# Fitting a Helical Minibinder to a DUF2190 Domain-Containing Protein

A phenylalanine projected from a strand of the target, the only aromatic residue in a binding site composed largely of threonine, alanine and other small residues. The target was a DUF2190 domain-containing protein from Sphingomonadales, possibly a single domain of it, and the binder was a 70-residue miniprotein.

Target sequence: MARSARRSRGFMVVSTFTAAPAITGTAQVGQTLTGSNGTIAGGVFASRRWFRDGVVIAGATAATYVVQAADVGKRISQEVTATVTATGGNVSKLSATTAIVIA

Starting binder: SEEEEDRRLEAIDPEAATPDELEAAQQRIFELLQRLRARGLSSPAAKARKKRLIRLMEKLEAELQRKNAQ

Modelled complex:
Amino acid sequence: MARSARRSRGFMVVSTFTAAPAITGTAQVGQTLTGSNGTIAGGVFASRRWFRDGVVIAGATAATYVVQAADVGKRISQEVTATVTATGGNVSKLSATTAIVIA
Amino acid sequence: SEEEEDRRLEAIDPEAATPDELEAAQQRIFELLQRLRARGLSSPAAKARKKRLIRLMEKLEAELQRKNAQ
Repeated sequence: MARSARRSRGFMVVSTFTAAPAITGTAQVGQTLTGSNGTIAGGVFASRRWFRDGVVIAGATAATYVVQAADVGKRISQEVTATVTATGGNVSKLSATTAIVIA
Repeated sequence: SEEEEDRRLEAIDPEAATPDELEAAQQRIFELLQRLRARGLSSPAAKARKKRLIRLMEKLEAELQRKNAQ
């Protein structure tokens, strides 16, 4: 008796963030914010950017960000980009924002 | 102890570490910074520890980004 049909489909696991990047630190001018990378199933950290009210902060790509006067009244977030190991493609995830920055 | 763990993290040679080891260390430093902030930063010792952990996070991230650019 020939059994040629597959009874269920296998699923390829697509790489995703299983834990989002996060930020710790006080949202106050002069304080240093520190970003976590999050967790990517099947990927590795590649880069980071910081955002002020959803707008990229030019040149802010390090693990830390020193809160600036221009940030007052705004919320800071970060985006982590990871390289998917299987494909070499990129995936990105944005953190939750900080509290509104105070002076 | 927290002091022993800090010393172990500070002893990491970033150039010799794998990307996975660097990422794991960064995650642990982030957790330590969260706990330190939750306890309050009123003492000079707590502020000094925060500064050291932040510098270490920056050191590890710089190397990790450099490794991933290759």

The structures were modeled, so every effect on binding should be read as a prediction rather than a measurement.

At the start, binder helix 2 lay against target residues 22–25 and 34–37. Helix 3 ran from the target's Gln31 and Thr32, past Ala63, Thr64 and Arg48, to the phenylalanine, Phe45. Each mutant was made from, and compared with, the best design so far, called the working design.

## 1. I54Y

With I54Y, predicted affinity fell sharply. Ile54, on binder helix 3, had rested against target Thr32, and the mutant could not be placed reliably on the target. Tyrosine may have been a poor substitute for the compact, branched shape of isoleucine.

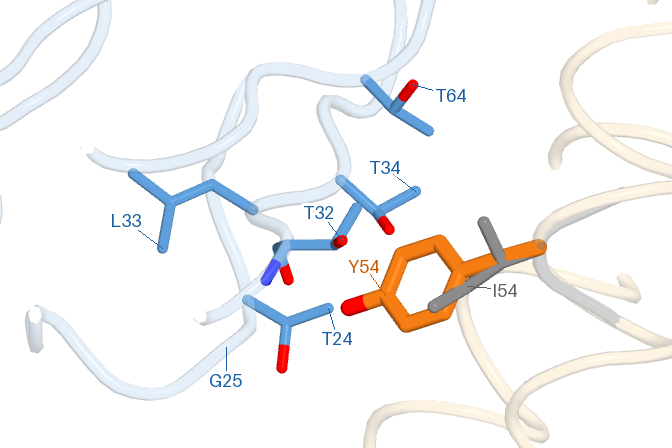
I54Y laid onto the earlier pose, with the old side chain in gray, the new one in orange and target residues, including Thr32 and Thr34, in blue. The close-ups each come from a single predicted structure, whose polar contacts are dashed; only those that persist from model to model count as bonds in the text.

## 2. I54S

Predicted affinity also fell steeply with I54S, and no dependable binding mode emerged. Serine is small and polar, with little surface to offer the methyl group of target Thr32. Taken with the tyrosine result, this suggested a preference for a medium-sized aliphatic side chain.

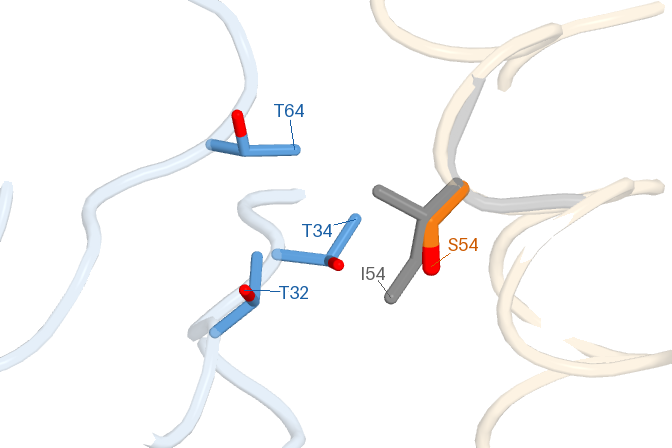
I54S superimposed on the earlier pose beside target Thr32, Thr34 and Thr64.

## 3. M57N/E61D

The double mutation M57N/E61D brought a large fall in predicted affinity. On binder helix 3, Met57 had covered target Thr34 and Ala63, while Glu61 had touched target Phe45 and Ala63 and formed a salt bridge with Arg48. The mutant had no trustworthy pose. Asparagine removed hydrophobic surface and aspartate shortened the acid's reach, but their effects could not be separated here.

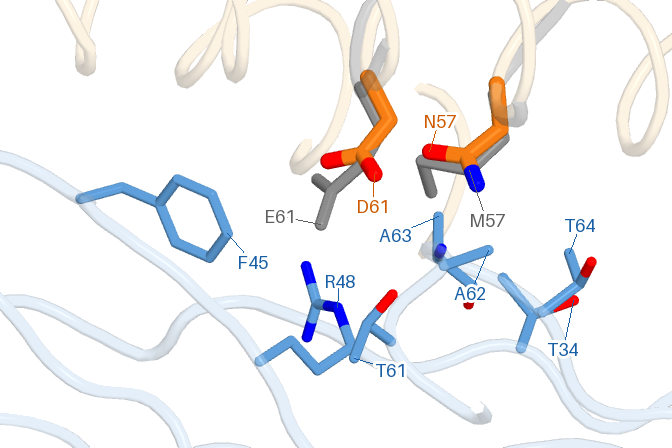
M57N/E61D laid onto the earlier pose near target Thr34, Phe45, Arg48 and Ala63.

## 4. F30L

After F30L, predicted affinity fell far below that of the working design. Phe30, on binder helix 2, had spread across target Ala22, Ile23, Thr24, Thr34, Gly35 and Ser36. Such a patch of mostly small residues can suit a flat ring. Leucine kept the hydrophobicity but yielded no convincing complex, perhaps because it covered too little of the patch.

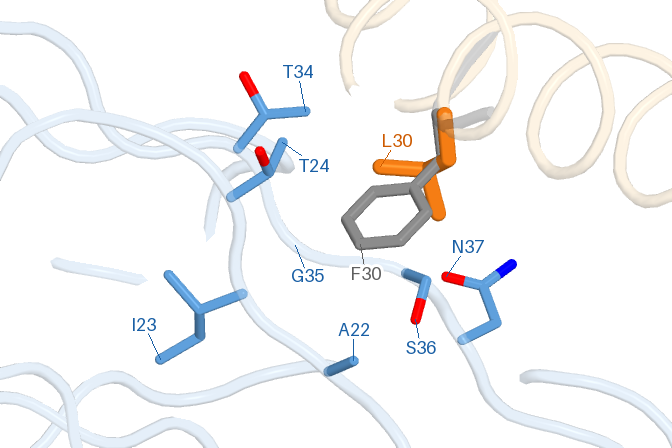
F30L overlaid on the earlier pose at target residues 22–24 and 34–37.

## 5. E58D

E58D caused predicted affinity to fall sharply. Binder Glu58, midway along helix 3, had leaned on target Thr64 and hydrogen-bonded to it. Aspartate carries the same charge on a side chain one methylene shorter and may not have reached, although the mutant's placement was too uncertain to confirm this.

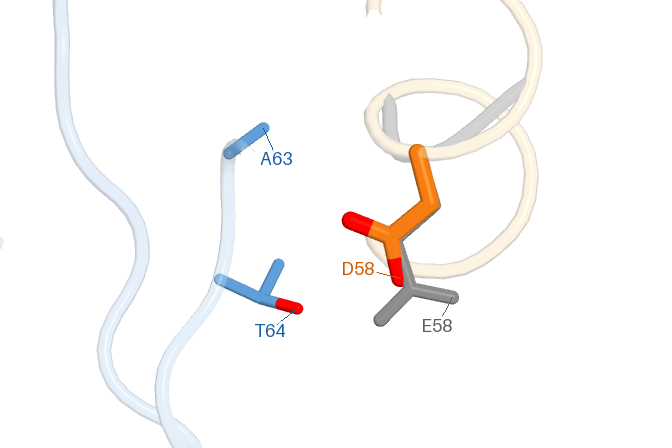
E58D laid onto the earlier pose beside target Ala63 and Thr64.

## 6. N68V

A steep fall in predicted affinity followed N68V. Near the end of binder helix 3, Asn68 had hydrogen-bonded to the backbone of target Phe45 and touched Ala46. A valine side chain cannot form that bond, which may explain why no reliable pose was found. The starting sequence remained the working design.

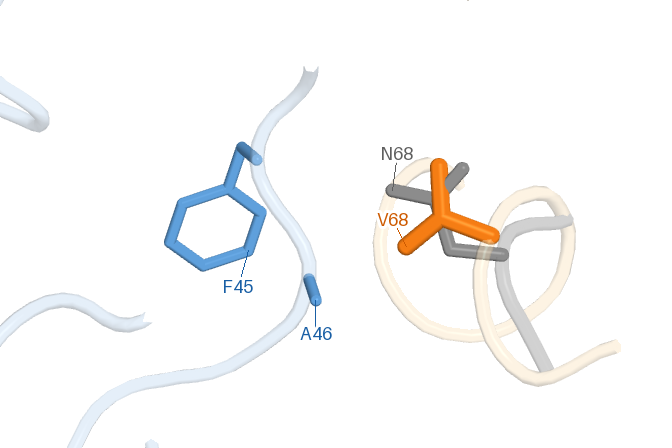
N68V superimposed on the earlier pose at target Phe45 and Ala46.

## 7. R37T

With R37T, predicted affinity rose greatly, and the mutant became the working design. Arg37, on binder helix 2, had hydrogen-bonded to target Thr24 and lain against Gly25. Thr37 kept only the Gly25 contact. Packing was also lost between binder Glu23 and target Phe45, and between binder Met57 and target Ala63.

The contacts therefore did not explain the gain. Possibly a short side chain settled against this loop more easily than a long, flexible, charged one.

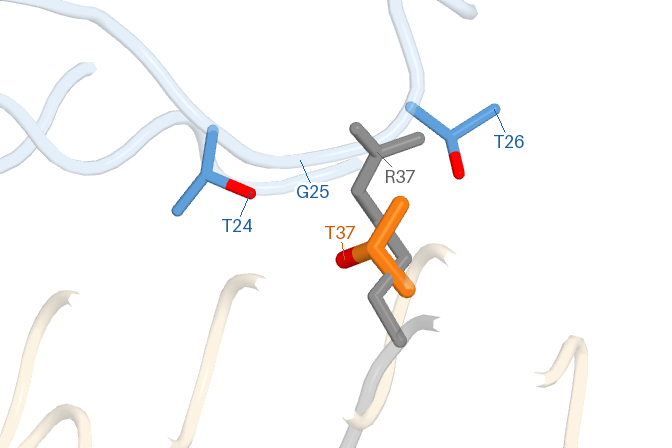
R37T beside target Thr24, Gly25 and Thr26.

## 8. Q34A/E58S

Predicted affinity fell with Q34A/E58S. Binder Ala34 still met target Thr24, as glutamine had, but binder Ser58 only grazed target Thr64 and lacked the glutamate's hydrogen bond. That loss was a plausible cause, though a cost from Q34A could not be excluded.

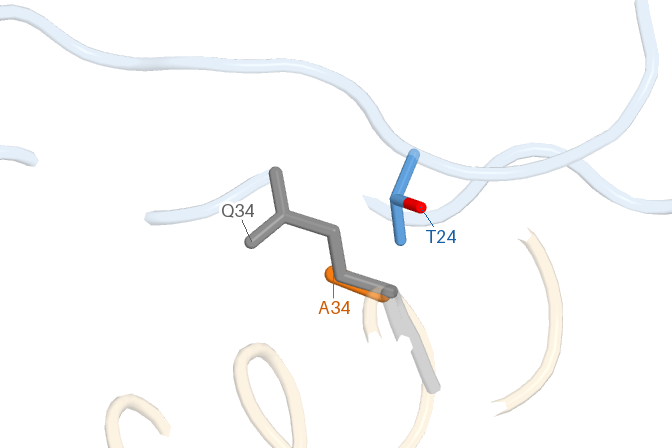
Q34A next to target Thr24.

## 9. L64Y

For L64Y, the fall in predicted affinity was large. Leu64, on binder helix 3, had made a hydrophobic contact with target Phe45. The mutant docked differently, with Tyr64 against target Arg75. The larger, more polar side chain may not have fitted beside Phe45 in the original arrangement.

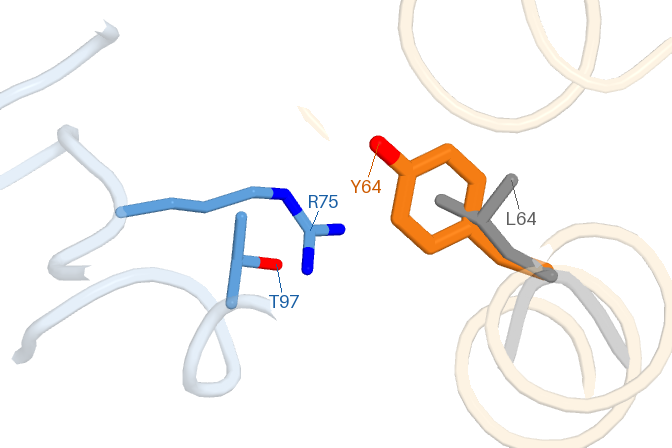
L64Y near target Arg75 and Thr97, with the old binder laid onto the new pose.

## 10. Q26S/E61M

Q26S/E61M made predicted affinity fall steeply. Binder Gln26 had hydrogen-bonded to target Asn37, whereas serine found no lasting partner. Binder Met61 preserved the packing against target Phe45 and Ala63 but lost the Arg48 salt bridge and a hydrogen bond to the Ala63 backbone. Binder Glu23 also released the target's Phe45 backbone. Packing apparently could not make up for these polar interactions, though neither mutation could be blamed alone.

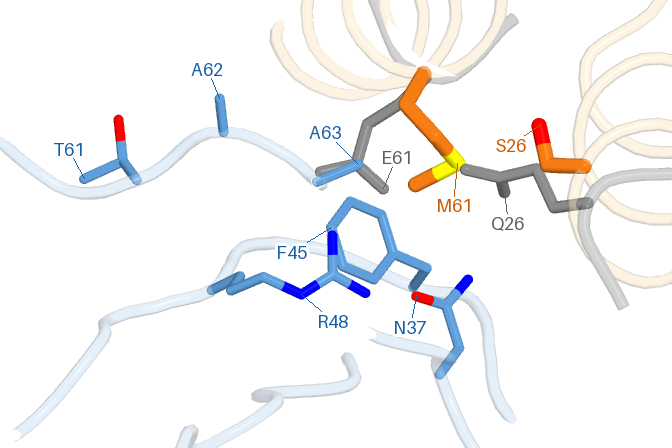
Q26S/E61M with target Asn37, Phe45, Arg48 and Ala63.

## 11. E23Q/L33I

Predicted affinity rose with E23Q/L33I, and both helix 2 mutations joined R37T in the working design. Binder Gln23 kept the hydrogen bond to the backbone of target Phe45, added one to that of Gly43 and touched Ile40. Unlike a carboxylate, an amide can both donate and accept hydrogen bonds, which suits exposed backbone. Binder Ile33 only brushed target Thr24 and Thr34, where leucine had sat against Thr34.

Elsewhere, binder Pro19 met target Val44, and binder Glu61 and Gln65 gained hydrogen bonds to target Asn37 and the Ala46 backbone, respectively. Binder Thr37 and Ile54 lost their packing, and Glu58 its bond to target Thr64. Contact thus shifted toward the Phe45 end of the site, but the gain could be credited only to the pair.

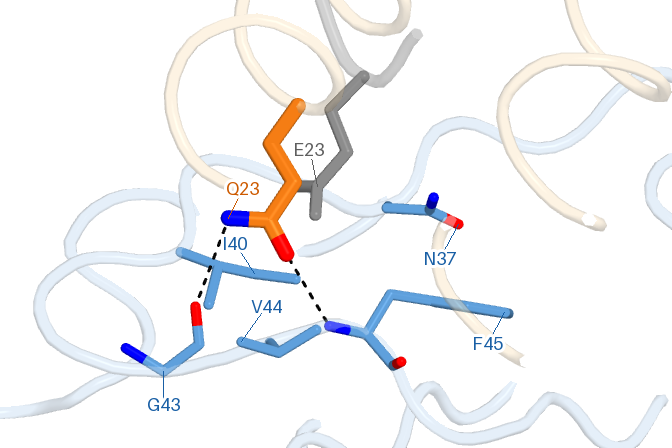
E23Q among target Ile40, Gly43, Val44 and Phe45.

## 12. L60F

L60F left predicted affinity essentially unchanged and was not kept. Neither leucine nor phenylalanine at this position on binder helix 3 engaged the target consistently, so the added ring presumably had nothing to contribute.

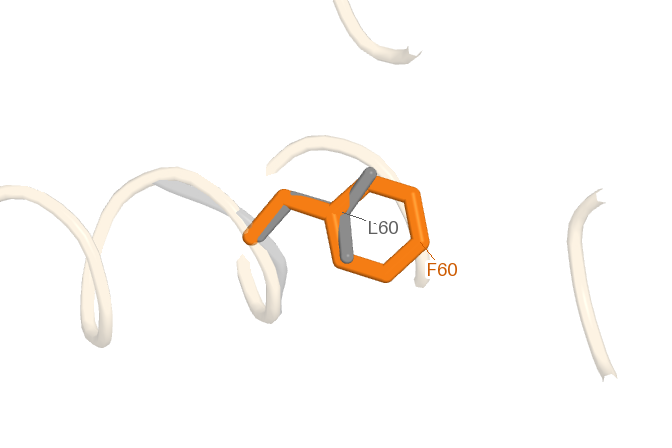
L60F, with no target residue near enough to be drawn.

## 13. F30N

Predicted affinity fell sharply with F30N. The binder lost the ring that had covered target residues 22–24 and 34–36, and its position became uncertain. Both an aliphatic and a polar replacement had now fared badly, pointing to a need for broad aromatic surface.

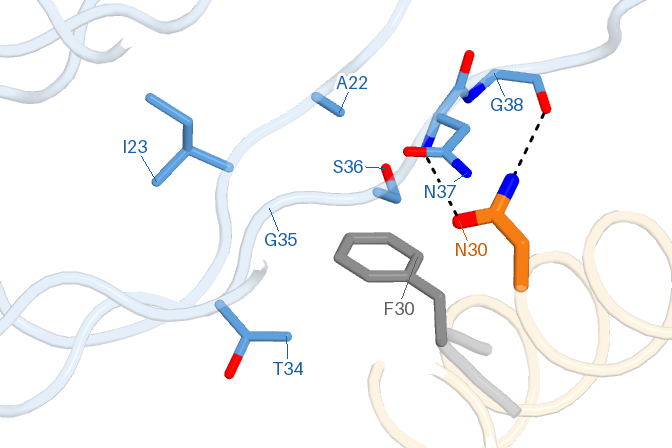
F30N near target Ala22, Ile23 and residues 34–38.

## 14. Q27S/E58D

A fall in predicted affinity accompanied Q27S/E58D. Binder Gln27 had made glancing contact with target Ser36 and Gly38, and binder Glu58 with target Ala63 and Thr64. The shorter replacements skimmed only Gly38 and Ala63, respectively. Such marginal changes explained little, although the result agreed with the earlier falls when residue 58 was shortened.

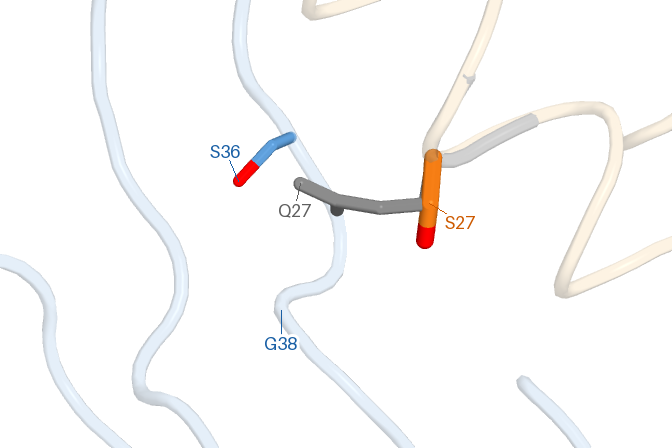
Q27S beside target Ser36 and Gly38.

## 15. F30S/Q65F

With F30S/Q65F, predicted affinity fell a long way, and no credible complex was modeled. Serine removed the ring at binder position 30. Binder Gln65 had lain against target Phe45 and hydrogen-bonded to the Ala46 backbone, a bond that phenylalanine's side chain cannot make. Earlier mutants suggested that losing Phe30 could suffice, so the effect of Q65F remained unknown.

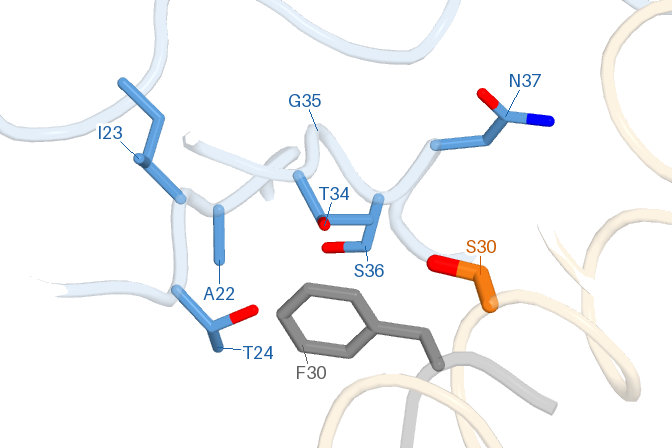
F30S facing target residues 22–24 and 34–37.

## 16. N68M

N68M produced a large fall in predicted affinity. In the working design, binder Asn68 had hydrogen-bonded to target Thr83 and the backbone of Val44 and Phe45, while touching Val44 and Ala46. Methionine retained only packing against Val44.

Binder Pro19 also parted from target Val44, and Gln23 from target Ile40 and Gly43. Renewed contacts at binder positions 33, 37 and 58 did not compensate. As with valine, the likely problem was a nonpolar side chain facing polar backbone groups.

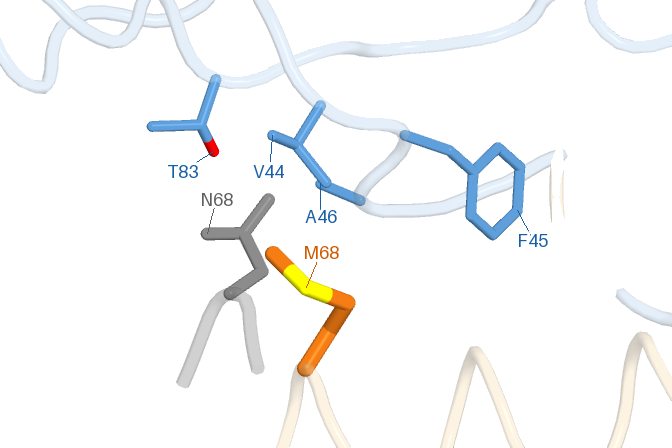
N68M with target Val44, Phe45, Ala46 and Thr83.

## 17. E61D

After E61D, predicted affinity rose, and the mutation entered the working design. Binder Glu61 had contacted target Asn37 and Phe45 while pairing with Arg48. Asp61 kept the salt bridge but exchanged the other partners for target Ala63, resting against it and hydrogen-bonding to its backbone. Binder Ile33, Thr37 and Ile54 settled against target Thr24, Gly25 and Thr32, respectively, while binder Pro19 left target Val44 and Gln23 left target Ile40 and Gly43.

The shorter acid may have let the helices sit more evenly across the site. In hindsight, M57N became the likelier cause of the fall in mutant 3, although the surrounding sequence had also changed since then.

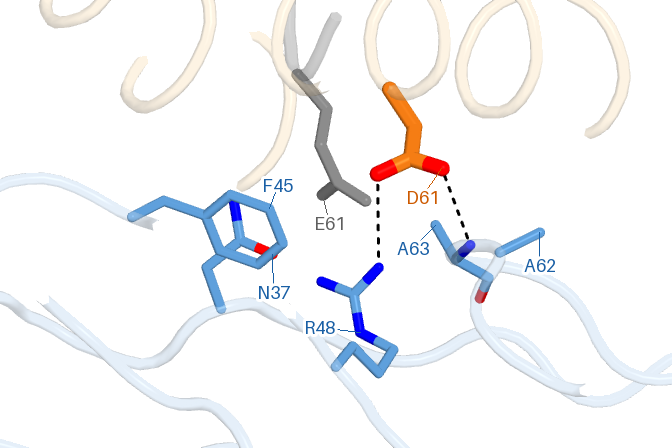
E61D among target Asn37, Phe45, Arg48 and Ala63.

## 18. Q34S/D61W

Predicted affinity fell steeply with Q34S/D61W, and the mutant had no well-defined pose. Binder Gln34 had touched target Thr24, while Asp61 had engaged target Arg48 and Ala63. A bulky, neutral tryptophan could not preserve the salt bridge, but the serine may also have contributed.

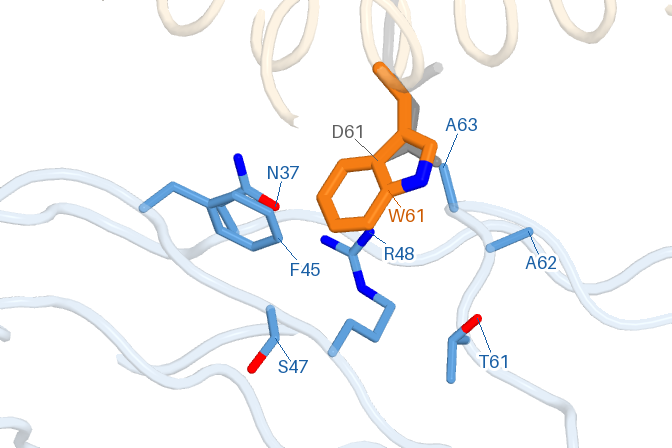
D61W near target Phe45, Arg48 and Ala63.

## What the target wants from a binder

The best design overall was mutant 17, carrying E23Q/L33I/R37T/E61D. Its predicted affinity was far above that of the starting binder, and its interface was modeled with confidence.

Final binder: SEEEEDRRLEAIDPEAATPDELQAAQQRIFELIQRLTARGLSSPAAKARKKRLIRLMEKLDAELQRKNAQ

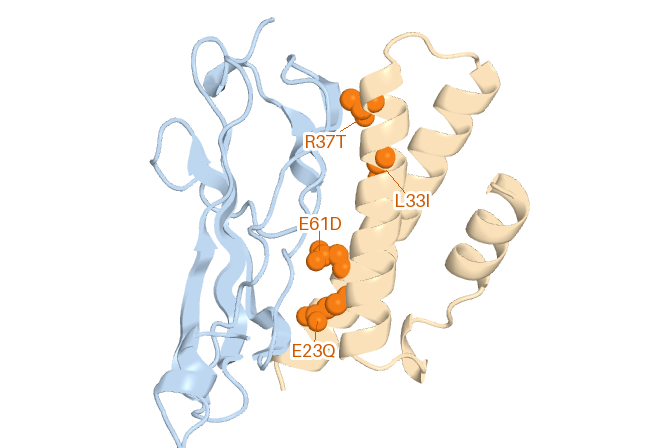
The final complex, with the target in pale blue, the binder in pale orange and the side chains that differ from the start as orange spheres.

On binder helix 2, the predictions favored phenylalanine at position 30, covering target residues 22–24 and 34–36, and threonine over arginine at 37, against target Gly25. Glutamines at 23 and 26 supplied hydrogen bonds to the target's Phe45 backbone and Asn37, while binder Ile33 and Gln34 met target Thr24. These last four positions were changed only in double mutants, so their preferences were less certain.

On helix 3, the predictions favored medium-sized nonpolar side chains at Ile54, Met57 and Leu64, facing target Thr32, Thr34 and Phe45, with weaker evidence for Met57. Polar groups of suitable reach completed the interface: glutamate at 58 for target Thr64, aspartate at 61 for target Arg48 and Ala63, and asparagine at 68 for the target's Phe45 backbone. Binder Gln65 also touched Phe45 but was never varied alone.

The predictions argued against removing the ring at binder position 30, placing tyrosine or serine at 54, shortening 58, putting tyrosine at 64 or making 68 nonpolar. Both double mutants that removed the charge at 61 also fared badly, suggesting that an acid should stay opposite target Arg48.